# Substitutions in a minibinder against a carboxymuconolactone decarboxylase family protein

The target is a carboxymuconolactone decarboxylase family protein from Alphaproteobacteria.

Target sequence: MQTRFHPKTEAPALIDTLLTLRGQLTAGTVPAGLMHLIDLRASQINGCHYCIRLHTGEARRDGETADRLEQLATWTTSDTFTPDERAALAWTEALTRGAPSSAIDRLHGQLRAHFDDLQVAEITMCVAAINAWNRIGIASYREAEPAIAG

Starting binder sequence: SLLSDMSKEEGFEFLRYHLMFFFGIDNEDFSDEELIEKVKEIIERLESGDDSFSSSFSDYVREMLLDILKDVLEIVQ

Computed backbone of the complex, before any changes:
């Protein structure tokens, strides 16, 4: 194991705050299956391998299939994701990659076709939270080994 | 298992990071055998309701992290 620093050891109260936020998100109105897709897609885009492994296990534990997970990175060409899942995935990608305001306007409209304002707020917080976890994971874990270069 | 594509070596590396990241347990000096014993101890403490390192965990997060530990422990044993 090669870590740069130890987030939970050095700043336990800050990590615990993020854990409390995750607890509140899992208790909210966003279905667990959708939350796992959001977590995994953001983690794939950000390249957090630990996060991908963790959330793959979580998704499988909660009933997600290997087939759908194998198609997640190319969801735009897959027919296994429902219209509401596709709306949330597009939202996740746009926020993770920093899309311009005009794209956000359009994608918000698509999201609202499937989700009410509370769900949109919770989905958005799911995206923000996983991006924060991804950044902490990438910053604290040394991934410079050649086996990861893919 | 939940992470069946993981090799034994990947499993040990995952466990070391998982313990450090969520449980605050420094394990750089652990042998693989010491790591396995520590993971078993953590599983037992979590199942018995020990809150010393998990007071911030919701029930869902606690159970999810526990199930992942168990799955990867099976891979490395």

All structures and binding outcomes here are computed predictions, not measurements.

## Round 1: tyrosine 60 to glutamate

Binder Tyr60, in helix 3, becomes glutamate. The tyrosine rests against target Thr26 and Glu58 and hydrogen-bonds to Glu58 and Asp62. The predicted interaction loses strength against the reference, meaning the best design so far, here the starting one. Glu60 finds no lasting partner, probably because it lacks the ring and brings negative charge toward two carboxylates.

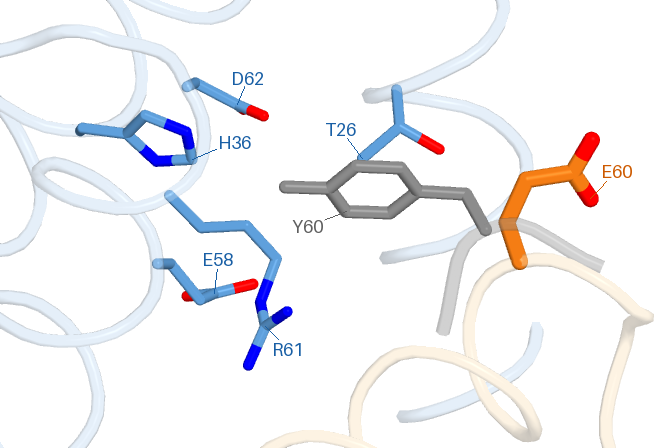
Binder tyrosine 60 (gray) to glutamate (orange), with target Thr26, Glu58 and Asp62 among the residues in blue. Dashes in these pictures mark polar contacts in a single prediction; the text counts only contacts that most of the models share.

## Round 2: phenylalanine 21 to tyrosine

Binder Phe21, in helix 1 against target Pro7, Trp133 and Ile136, becomes tyrosine. This variant is predicted to bind less tightly than the reference. Tyr21 leaves Pro7, reaches target Tyr50, Gly137 and Tyr141, and hydrogen-bonds to the Trp133 backbone. These additions may not repay the cost of burying a hydroxyl.

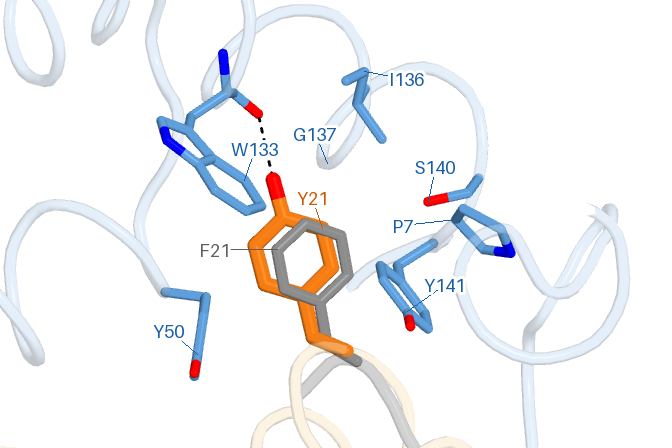
Binder phenylalanine 21 to tyrosine, with target Pro7, Trp133 and Ile136.

## Round 3: glutamate 13 to aspartate

In helix 1, binder Glu13, which touches and hydrogen-bonds to target Tyr141, shortens to aspartate. In silico, this looks like a wash. Asp13 turns to target Met1 and bonds to its backbone, so one polar contact seems to stand in for another.

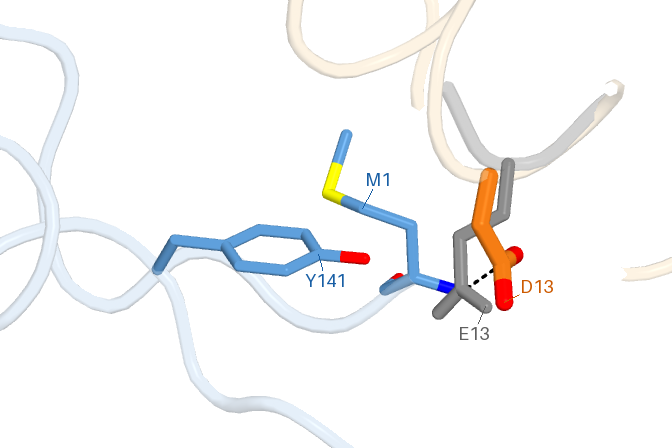
Binder glutamate 13 to aspartate, with target Met1 and Tyr141.

## Round 4: tyrosine 60 to tryptophan

Tryptophan replaces binder Tyr60, the hydrogen-bond partner of target Glu58 and Asp62. The predicted outcome is a loss of affinity. Trp60 lies against target Arg22 and Thr26 but makes neither bond. An aromatic ring alone appears insufficient where the acidic patch can use a well-placed hydroxyl.

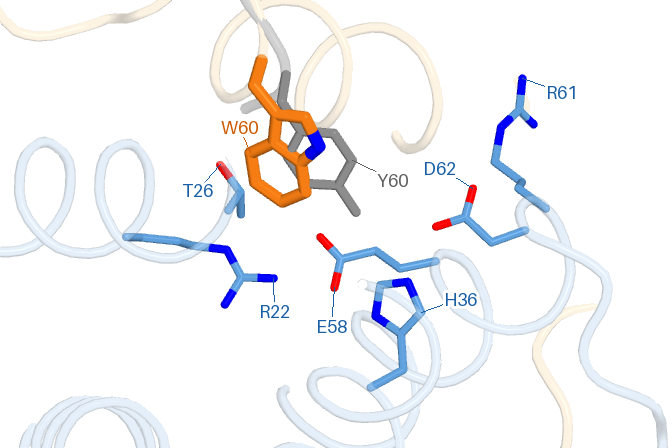
Binder tyrosine 60 to tryptophan, with target Arg22, Thr26, Glu58 and Asp62.

## Round 5: phenylalanine 14 to methionine

Binder Phe14, nestled from helix 1 against target Tyr50, Arg53 and Leu54, becomes methionine. The modelled interaction is far weaker than that of the reference. Met14 keeps only Leu54, and binder Leu2 and Met6 lose contact with target arginines. The broad, rigid ring probably both covers this surface and braces the binder's N-terminal loop.

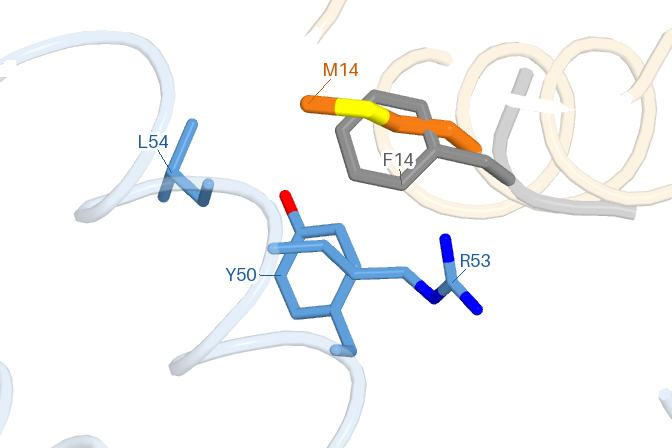
Binder phenylalanine 14 to methionine, with target Tyr50, Arg53 and Leu54.

## Round 6: glycine 24 to asparagine

Binder Gly24, which grazes target Lys8 and Thr9 from the loop after helix 1, becomes asparagine. The variant is expected to bind much less tightly. Asn24 contacts both residues and hydrogen-bonds to Thr9, but binder Tyr17 loses its bond to target Gly137, and binder Met20 leaves target Pro7. Glycine may allow a backbone turn or close approach that a side chain disturbs.

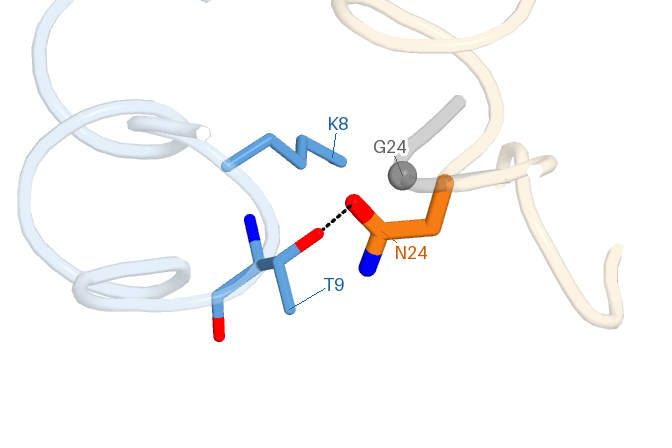
Binder glycine 24 to asparagine, with target Lys8 and Thr9.

## Round 7: phenylalanine 21 to histidine

Histidine takes the place of binder Phe21 beside target Pro7, Trp133 and Ile136. Computationally, this is a large downgrade. His21 retains Trp133 and Ile136, but both it and binder Met20 lose Pro7. In this version of the binder, a smaller, more polar ring seems a poor match for the hydrophobic patch.

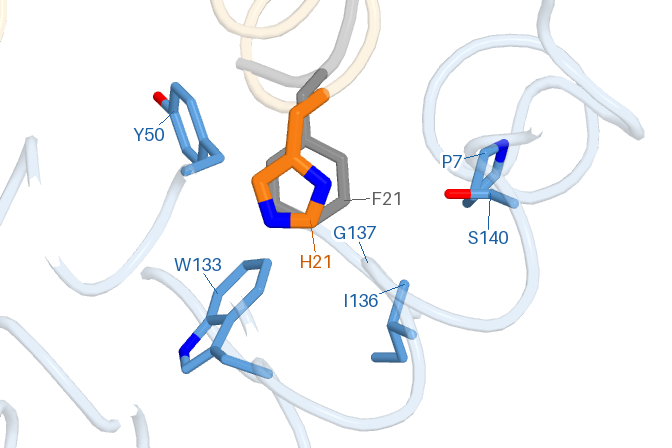
Binder phenylalanine 21 to histidine, with target Pro7, Trp133 and Ile136.

## Round 8: aspartate 26 to asparagine

Binder Asp26, a loop residue without a stable target contact, becomes asparagine. The prediction is a gain of affinity, and this design becomes the reference. Asn26 only brushes target His6, while binder Glu28 gains a hydrogen bond to target Thr3. Removing a charge may help this acidic loop settle against the target.

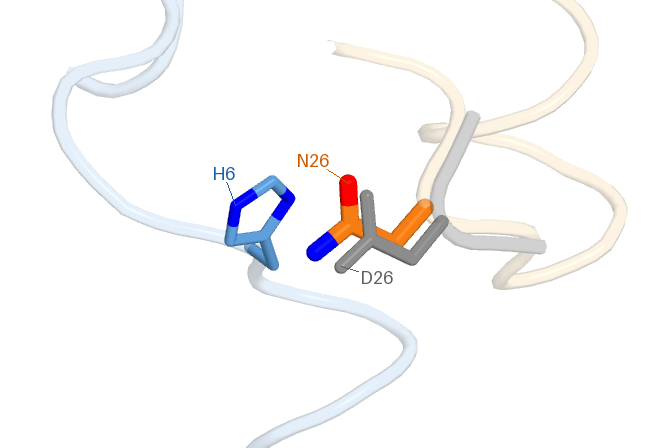
Binder aspartate 26 to asparagine, with target His6.

## Round 9: tyrosine 17 to glutamine

Binder Tyr17, in helix 1, becomes glutamine. The tyrosine touches target Tyr50, Gly137 and Tyr141 and hydrogen-bonds to Ser140 and the Gly137 backbone. The predicted interaction roughly keeps the strength of the reference, which stays unchanged. Gln17 holds Tyr50 and Tyr141 without either bond, suggesting that those bonds add little.

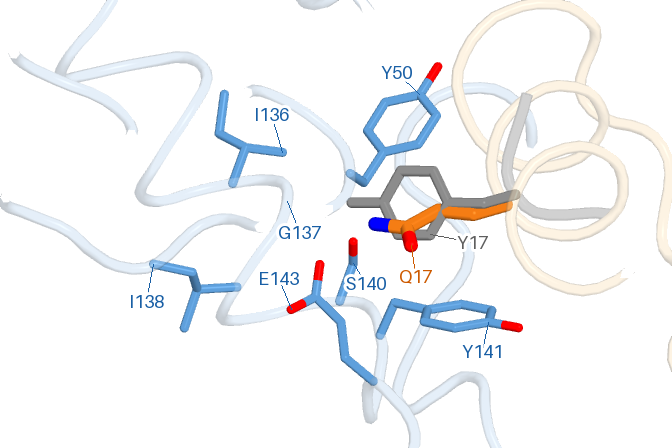
Binder tyrosine 17 to glutamine, with target Tyr50, Gly137, Ser140 and Tyr141.

## Round 10: glycine 24 to glutamine

Binder Gly24, whose backbone now hydrogen-bonds to target Thr9, becomes glutamine. The variant is predicted to bind far less tightly. Gln24 trades Thr9 for a bond to the backbone of target Lys8, and binder Glu28 loses target Thr3. As with asparagine, the likely trouble is fitting a side chain into this loop.

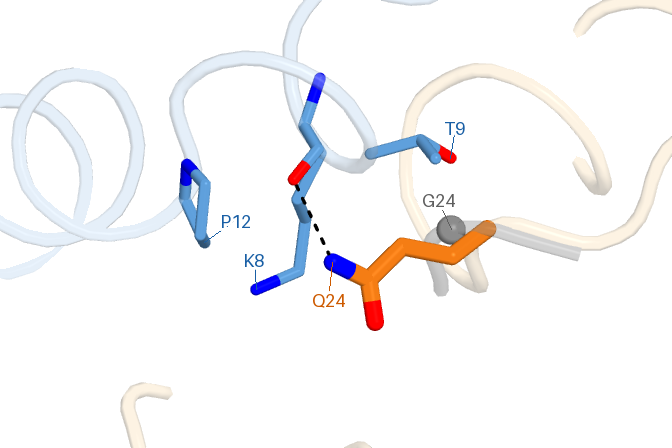
Binder glycine 24 to glutamine, with target Lys8, Thr9 and Pro12.

## Round 11: glutamate 10 to asparagine, tyrosine 17 to isoleucine, glutamate 28 to leucine

Binder Glu10, salt-bridged from helix 1 to target Arg53, becomes asparagine. Binder Tyr17, bonded to target Gly137 and Ser140, becomes isoleucine, and binder Glu28, bonded to target Thr3, becomes leucine. In silico, the combination looks like a downgrade.

All three still touch the target, but their salt bridge and hydrogen bonds are gone, although binder Glu13 picks up a bridge to target Arg53. The lost polar contacts may matter, but no single substitution can be blamed.

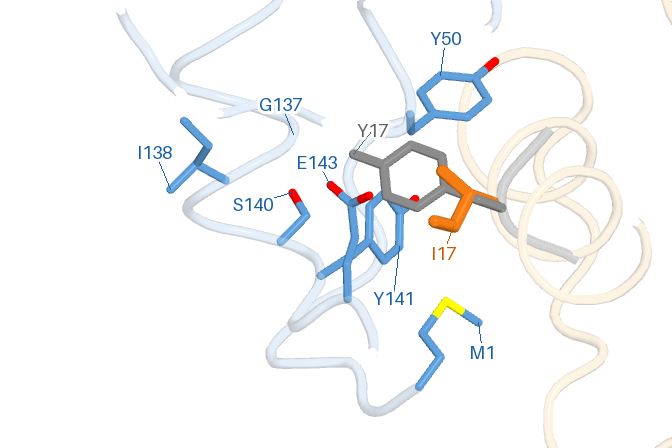
Binder tyrosine 17 to isoleucine, with target Met1, Tyr50 and Tyr141.

## Round 12: asparagine 26 to isoleucine

Binder Asn26, in glancing contact with target His6, becomes isoleucine. The predicted outcome is a loss of affinity. Ile26 sits more fully against His6, while binder Met64 loses target Arg61. This loop position seems to prefer a neutral polar group to a branched hydrocarbon.

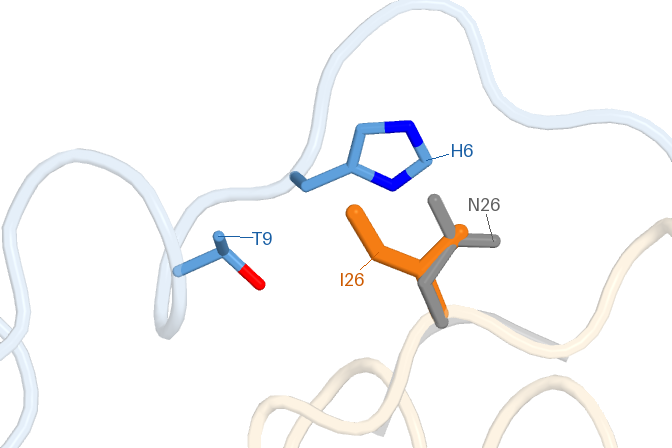
Binder asparagine 26 to isoleucine, with target His6 and Thr9.

## Round 13: leucine 3 to phenylalanine

Binder Leu3, lying over target Arg53 and Gly57 from the N-terminal loop, becomes phenylalanine. The modelled interaction gains strength, making this the new reference. Phe3 keeps the same partners, binder Asp5 forms a salt bridge with target Arg53, and binder Asn26 bonds to target His6 and Thr9. A flat ring plausibly suits the helix surface that Gly57 leaves open.

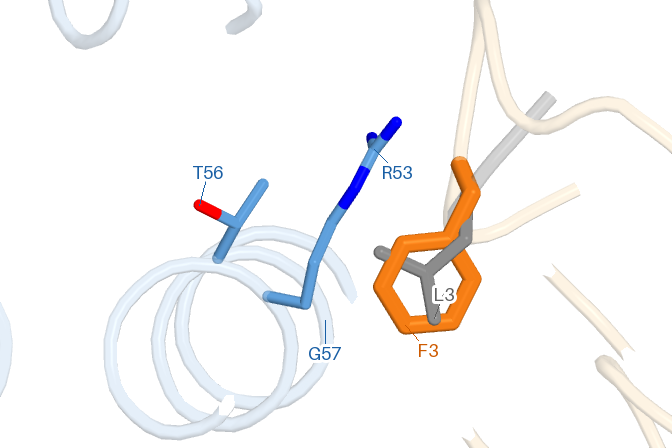
Binder leucine 3 to phenylalanine, with target Arg53, Thr56 and Gly57.

## Round 14: leucine 65 to histidine

Binder Leu65, in helix 3 and just within reach of target Leu54, becomes histidine. The variant is expected to bind about as tightly as the reference and is not kept. His65 has no persistent target contact, consistent with a peripheral position.

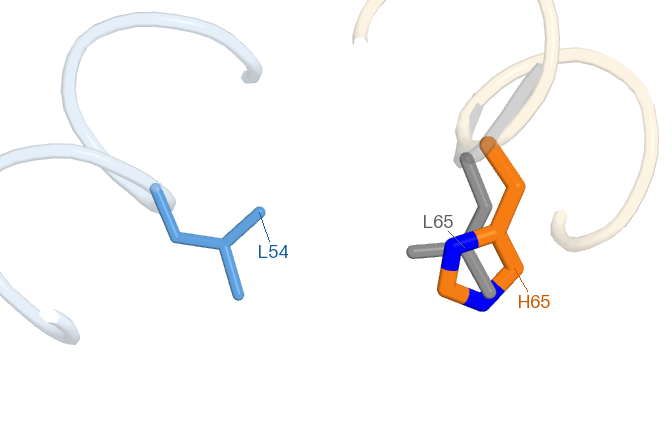
Binder leucine 65 to histidine, with target Leu54.

## Round 15: phenylalanine 3 to tryptophan

Binder Phe3, against target Arg53 and Gly57, grows to tryptophan. By computation, this is a large downgrade. Trp3 keeps only Gly57, binder Asp5 loses its salt bridge, and binder Tyr60 parts from target Glu58. The indole is probably too bulky to sit here without displacing its neighbors.

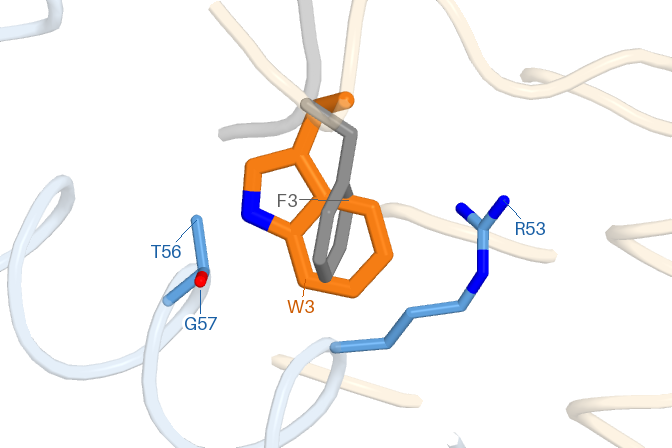
Binder phenylalanine 3 to tryptophan, with target Arg53, Thr56 and Gly57.

## Round 16: serine 4 to proline, histidine 18 to threonine, isoleucine 36 to lysine

In the binder, loop residue Ser4 becomes proline, His18 in helix 1 becomes threonine, and Ile36 in helix 2 becomes lysine. Only His18 engages the target, touching and hydrogen-bonding to its Tyr50. The prediction is a gain of affinity, and all three enter the reference.

Thr18 keeps a bond to Tyr50, Pro4 skims target Arg60, and Lys36 makes no regular contact. Proline might stiffen the loop, but the contacts neither explain the gain nor single out one substitution.

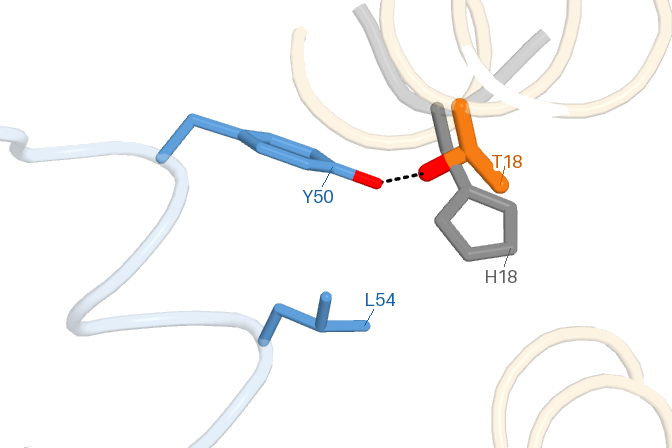
Binder histidine 18 to threonine, with target Tyr50 and Leu54.

## Round 17: phenylalanine 21 to histidine

Binder Phe21, still against target Pro7, Trp133 and Ile136, becomes histidine in the current reference. The predicted interaction keeps about the same strength, and phenylalanine stays. His21 now lies against target Tyr50, Trp133 and Tyr141. The contrast with round 7 suggests that the intervening substitutions let histidine find another seat.

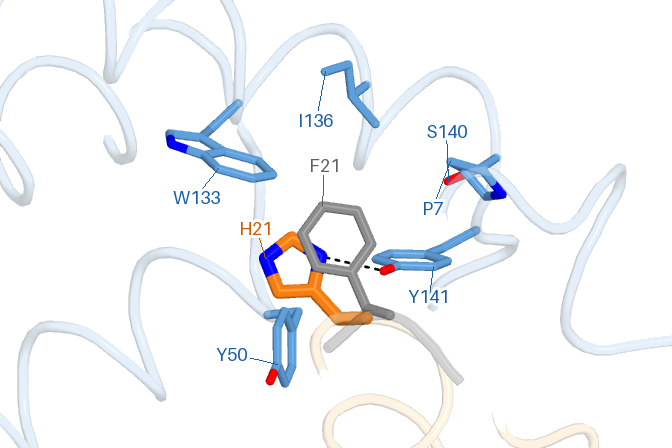
Binder phenylalanine 21 to histidine, with target Tyr50, Trp133 and Tyr141.

## Round 18: glutamate 28 to aspartate

Binder loop residue Glu28, now only lightly touching target His6, shortens to aspartate. The variant is predicted to bind about as tightly and is not carried forward. Asp28 hydrogen-bonds to His6 while binder Asn26 loses its bond to target Thr9, changes that may cancel.

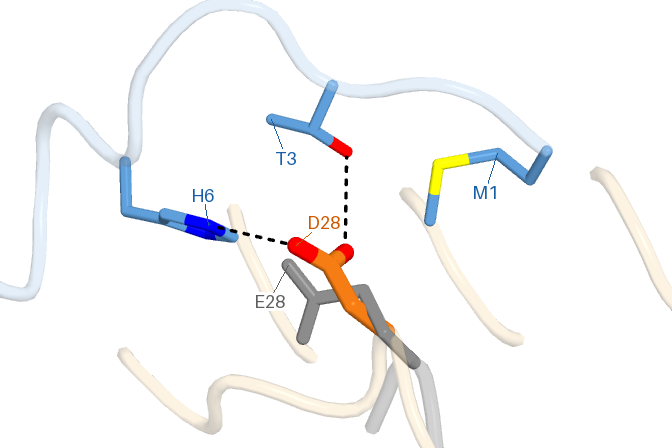
Binder glutamate 28 to aspartate, with target Met1, Thr3 and His6.

## The resulting design and what the target wants

The best design comes from round 16 and is predicted to bind far better than the start. It carries leucine 3 to phenylalanine, serine 4 to proline, histidine 18 to threonine, aspartate 26 to asparagine and isoleucine 36 to lysine.

Final binder sequence: SLFPDMSKEEGFEFLRYTLMFFFGINNEDFSDEELKEKVKEIIERLESGDDSFSSSFSDYVREMLLDILKDVLEIVQ

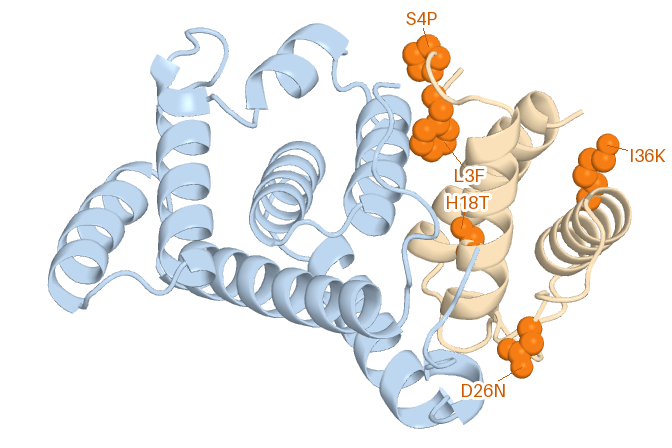
The final complex, with the target pale blue, the binder pale orange and the substituted side chains as orange spheres.

The predictions favor an interface carried by aromatic rings of the proper size. Binder Phe14 covers target Tyr50, Arg53 and Leu54, alongside the untested binder Phe22. Binder Phe3 covers target Gly57, where it outperforms both leucine and tryptophan. Binder Phe21 meets target Pro7, Trp133 and Ile136; tyrosine fares worse there, and histidine is tolerated only in the later background. Target Glu58 and Asp62 favor a tyrosine at binder position 60 over glutamate or tryptophan.

Around these rings, the models favor glycine at binder position 24 and a neutral amide at 26. They also retain salt bridges from binder Asp5 and Glu10 to target Arg53, and from binder Asp67 to target Arg61. Binder positions 13, 17, 28 and 65 each accept the single substitution tried.

Above all, the predictions argue against adding a side chain at binder position 24, removing the ring at 14 or enlarging the ring at 3. Extra local contacts are a poor guide, since several substitutions make them while loosening contacts elsewhere and lowering predicted affinity.